The target is a 4Fe-4S ferredoxin from Eubacteriales.

Target sequence: MSKYYLYQDERKCIACRSCQVQCKVNKGLGVGPKLSQIVEVGQVNIAGIPKANYVYMSCFHCADPWCMAACPNKAIRKRPQDGIIYIDQDRCAGCKSCIMACPWSAPQWDARKNKTIKCDFCMDRIDEGKKPACVSACPTGSLEFVLTDQVPDTKRVRFAREILAGKVR

Starting minibinder sequence: SLEERVDEIQPGNPELRELFFSIIHYNIEILRRLEKEGNKPDWDKAKEVMREELREMLEEKGVSEEDQEAFLEVFEEMFDERKAQL

All structures and binding effects described here are computed predictions, not measurements.

## Variant 1: L31M

Introducing L31M into the binder raises its predicted affinity. On helix 2, both leucine and methionine only graze target Q22, so local contacts do not explain the gain. Elsewhere, binder K45 gains packing and a hydrogen bond with target L29. This variant becomes the baseline.

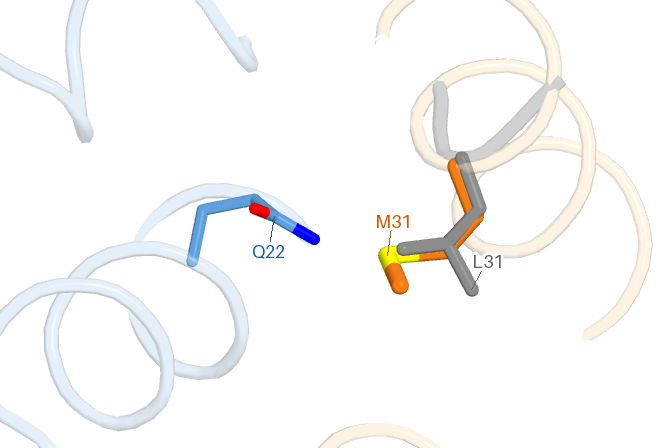
L31M beside target Q22, with the old side chain gray, the new one orange and target residues blue. In every panel, a dashed line is a polar contact in that particular model; a bond that most other predictions lack is treated as absent in the text.

## Variant 2: E53W

With E53W, the binder likely ranks far below the baseline. Binder E53, on helix 3, forms salt bridges with target R17 and K34 and hydrogen-bonds to target Q20. Tryptophan yields no reliable bound structure, plausibly because a bulky, neutral ring cannot satisfy this charged site. Glutamate stays.

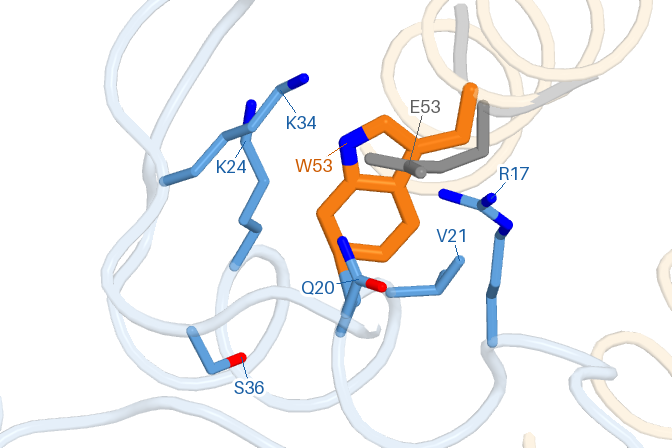
E53W among target R17, Q20 and K34.

## Variant 3: R33N, E52Q, M57K

The R33N, E52Q, M57K variant should bind far less tightly than the baseline and is discarded. The original residues contact target S136, V31 and R17, respectively, but the variant cannot be placed with confidence. Lysine may repel target R17, although no replacement is tested alone.

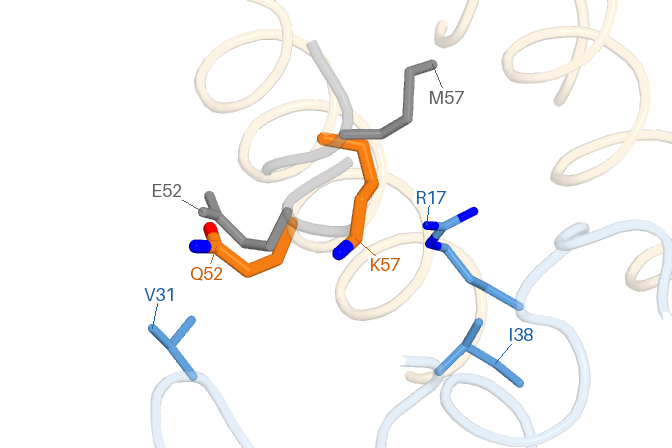
E52Q and M57K with target R17, V31 and I38.

## Variant 4: Y26W, N27Y, V49I

Introducing Y26W, N27Y and V49I sharply lowers predicted affinity, and none is kept. All three positions retain their packing partners, but binder position 27 loses its hydrogen bond to the backbone of target C16, and binder L19 leaves target A15. The larger rings may keep helix 2 from seating closely.

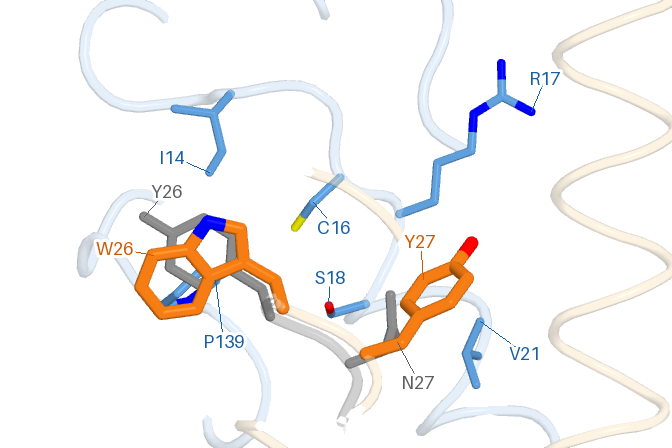
N27Y and Y26W near target I14, C16, S18 and V21.

## Variant 5: E52F

With E52F, the binder likely ranks alongside the baseline. Either side chain rests against target V31, suggesting that nonpolar contact suffices at this helix 3 position. Binder E53 gains a salt bridge to target K24 without evident benefit, and the baseline stands.

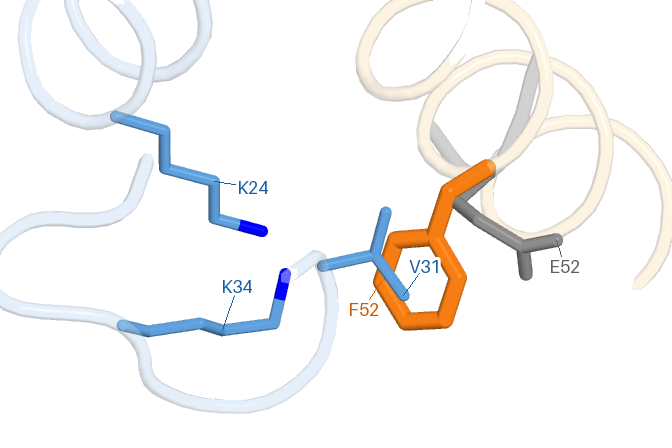
E52F with target K24, V31 and K34.

## Variant 6: Y26I, N27M, R33Y

The Y26I, N27M, R33Y variant should bind much more weakly than the baseline and is dropped. Binder Y26 spans target I14, C16 and P139, whereas isoleucine reaches only C16. Binder positions 27 and 33 also lose their hydrogen bonds to the target backbone. New contacts from binder L34 and N39 apparently cannot compensate.

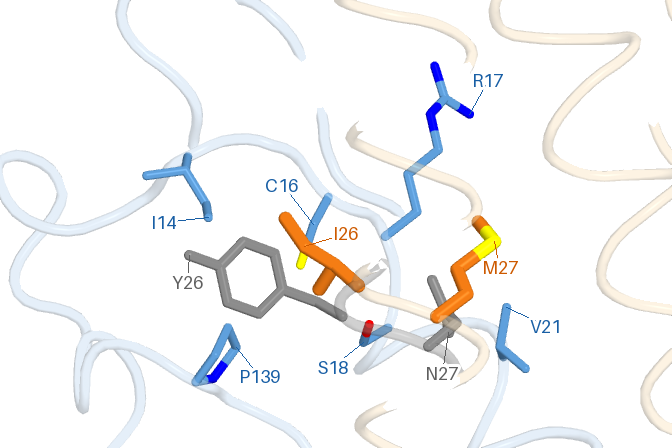
N27M and Y26I near target I14, C16, V21 and P139.

## Variant 7: E48Y, E53G, K61Y

Introducing E48Y, E53G and K61Y greatly lowers predicted affinity, so the baseline remains. Binder E48 originally lies against target V31, and binder K61 pairs with target E40; the variant has no dependable placement. Losing the binder's E53 salt bridges is a plausible cause, consistent with E53W, though the tyrosines may contribute.

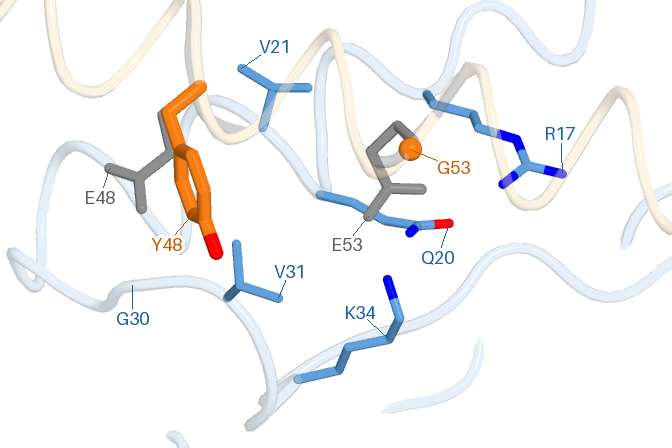
E53G and E48Y, laid onto the earlier design's pose, with target R17, Q20, V31 and K34.

## Variant 8: N27L

With N27L, the binder likely falls far below the baseline. Binder N27 hydrogen-bonds to the backbone of target C16 while fitting against target S18 and V21. Leucine is similar in size but cannot form that bond, and it only skims the surface. This single replacement suggests that the amide anchors helix 2, and asparagine is retained.

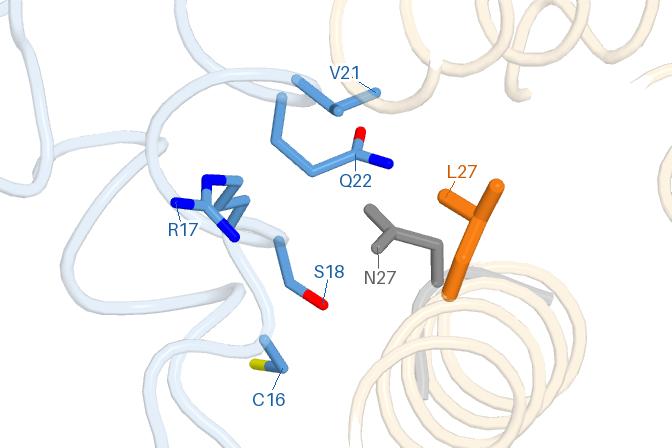
N27L with target C16, S18, V21 and Q22.

## Variant 9: K45V

The K45V variant should bind about as well as the baseline and is not adopted. On helix 3, valine keeps contact with target V25 and removes a positive charge near target R112, but gives up lysine's packing and hydrogen bond with target L29. These effects may cancel.

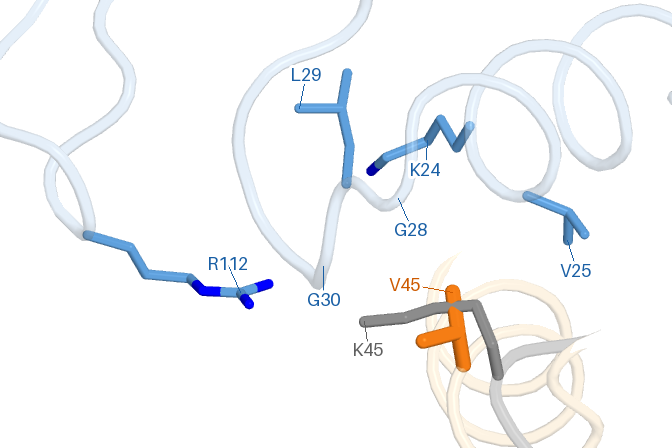
K45V near target V25, L29 and R112.

## Variant 10: M57E

Introducing M57E lowers predicted affinity by a wide margin, so methionine stays. Glutamate preserves the packing against target R17 and adds a salt bridge to it. However, binder L19, I23 and N27 lose contacts with target A15 and C16. An attractive charge pair on helix 3 may thus come at the cost of displacing helix 2.

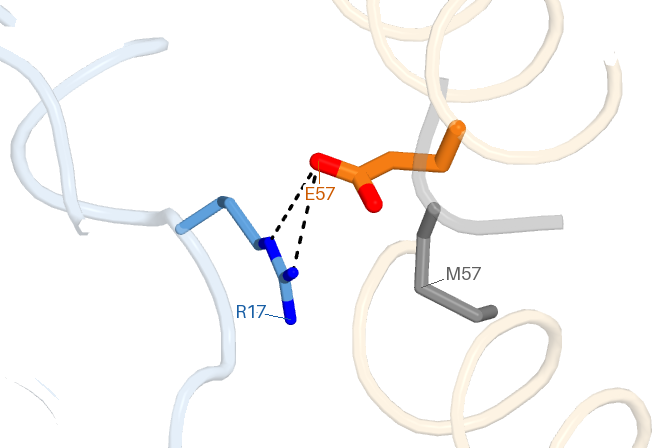
M57E beside target R17.

## Variant 11: K45L

With K45L, the binder likely ranks above the baseline, which it replaces. Leucine trades lysine's contacts with target V25 and L29 for packing against target G28, and removes the like charge near target R112. Valine also removes that charge without a gain, so leucine's longer reach may make the difference.

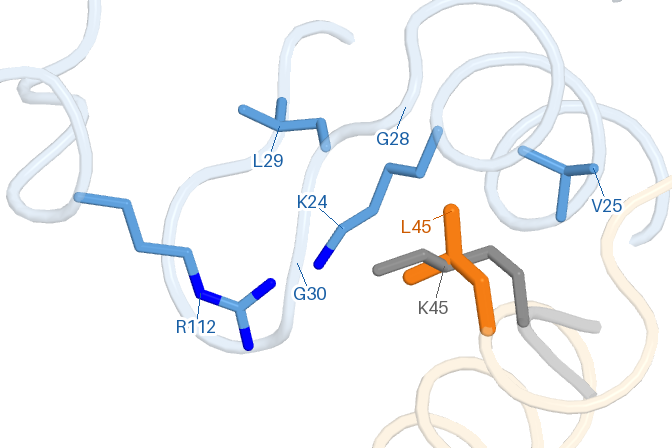
K45L near target V25, G28, L29 and R112.

## Variant 12: S22N, I30A, M31V

The S22N, I30A, M31V variant should bind more tightly than the baseline, and all three replacements carry forward. Binder positions 22 and 31 remain marginal contacts, while alanine at 30 still meets target Q22 and A137. Nearby, binder Y26 and R33 gain hydrogen bonds to target S18 and A137, respectively, and binder L34 reaches target A133. Smaller side chains may let helix 2 settle closer, but no single replacement can be credited.

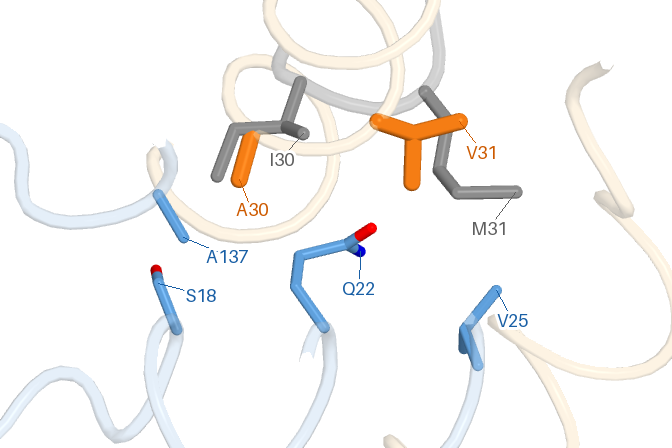
I30A and M31V with target S18, Q22, V25 and A137.

## Variant 13: R33W, L45F, E52Y

Introducing R33W, L45F and E52Y lowers predicted affinity, and the set is discarded. Phenylalanine covers more of the target's G28 to G30 loop, but tryptophan loses the hydrogen bonds to target S136 and A137. Tyrosine forfeits the salt bridge to target K24 and hydrogen bond to target G32 that binder E52 makes in this baseline. The added packing seems not to repay these losses.

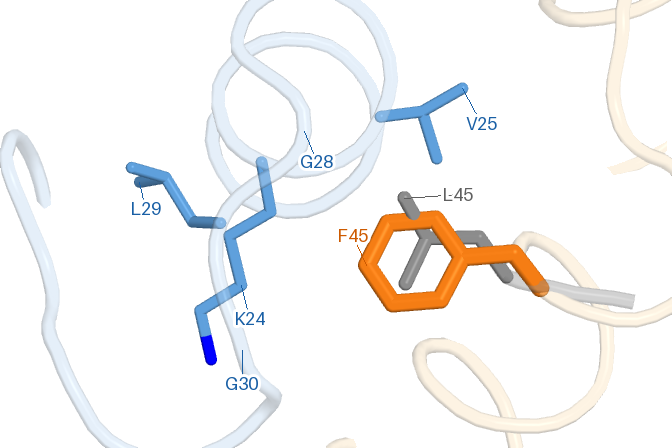
L45F with target V25, G28, L29 and G30.

## Variant 14: E37Q

With E37Q, the binder likely ranks level with the baseline, which is kept. On helix 2, glutamine turns the salt bridge with target R125 into a hydrogen bond and preserves the bonds to target K130 and S136. Hydrogen bonding appears sufficient here, even without charge.

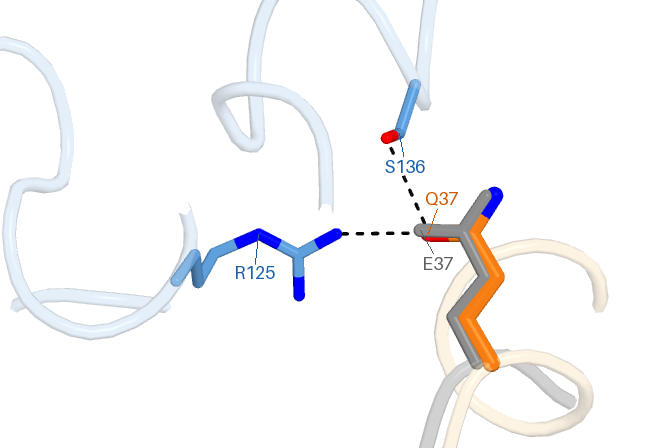
E37Q with target R125 and S136.

## Variant 15: R33K, L34H, E37Y

The R33K, L34H, E37Y variant should bind less tightly than the baseline and is set aside. Lysine keeps the bond to target S136 but not A137. Histidine loses leucine's fit against target Q22, A133, S136 and A137, and tyrosine loses glutamate's polar contacts. Binder N39 also releases target N26 and R125, suggesting that the whole patch loosens.

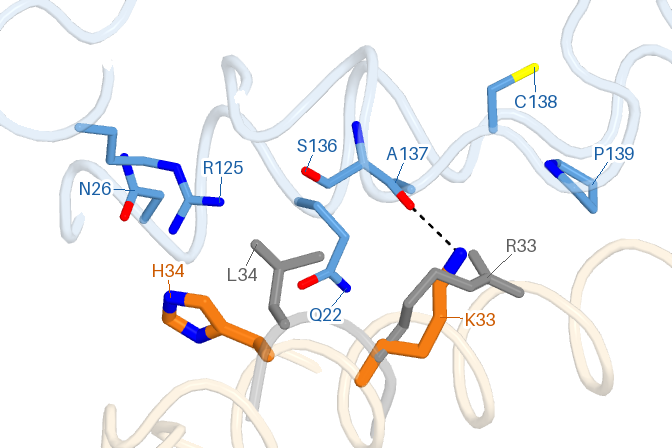
L34H and R33K near target Q22, R125, S136 and A137.

## Variant 16: V49A

Introducing V49A leaves predicted affinity about the same. On helix 3, alanine still touches target V21 but no longer reaches target K24, so the latter contact probably contributes little. The baseline keeps valine.

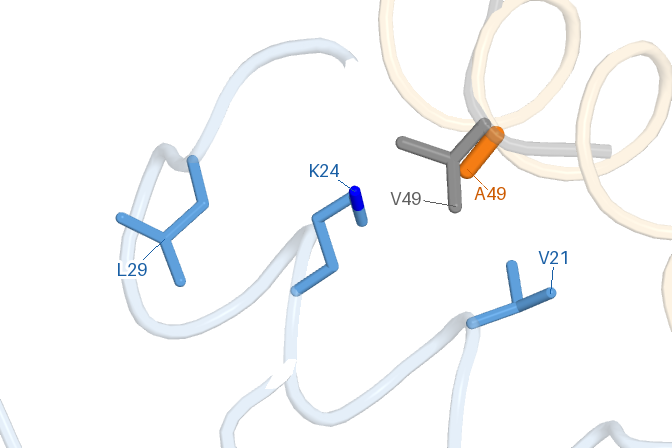
V49A with target V21, K24 and L29.

## Variant 17: R33I

With R33I, the binder likely matches the baseline, which stays unchanged. Isoleucine exchanges arginine's hydrogen bonds to the backbone of target S136 and A137 for packing against S136. Those bonds therefore appear replaceable, and the earlier losses involving binder position 33 may owe more to the accompanying replacements.

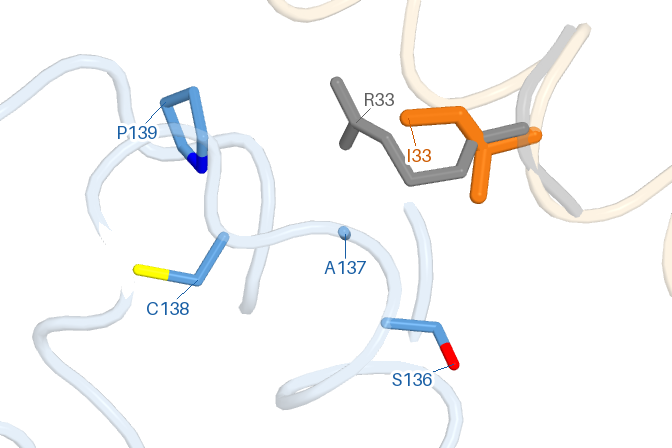
R33I near target S136, A137, C138 and P139.

## The resulting design

The best design is variant 12, which carries S22N, I30A, L31V and K45L relative to the start. It is predicted to bind far better than the starting binder, with a confidently modelled interface.

Final sequence: SLEERVDEIQPGNPELRELFFNIIHYNIEAVRRLEKEGNKPDWDLAKEVMREELREMLEEKGVSEEDQEAFLEVFEEMFDERKAQL

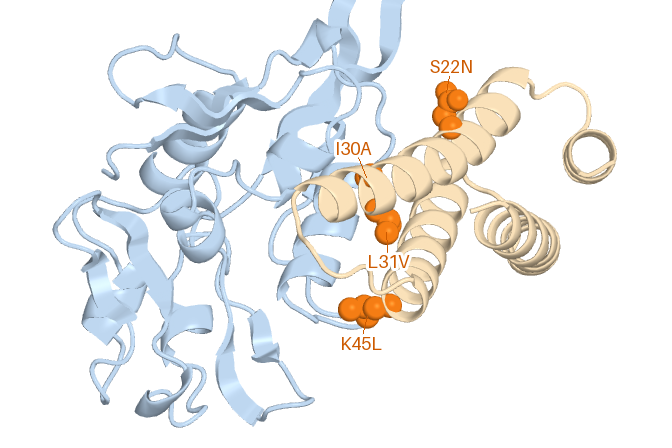
The final complex, with the target pale blue, the binder pale orange and side chains that differ from the start as orange spheres.

## What the target wants

On binder helix 2, the predictions favor asparagine at 27, bonded to the backbone of target C16. They also support tyrosine at 26, small side chains at 30 and 31, and leucine at 34, although that evidence comes from combined replacements. Binder position 37 accepts glutamate or glutamine, and 33 accepts arginine or isoleucine.

On binder helix 3, they favor glutamate at 53 to engage target R17, Q20 and K34, methionine at 57 against target R17, and leucine at 45 beside target V25 and G28. Binder position 49 tolerates alanine, and 52 tolerates phenylalanine, at least in an earlier baseline.

The predictions argue against removing the binder's amide at 27 or carboxylate at 53, placing glutamate at 57, and introducing several bulky aromatics at once where polar contacts already fit.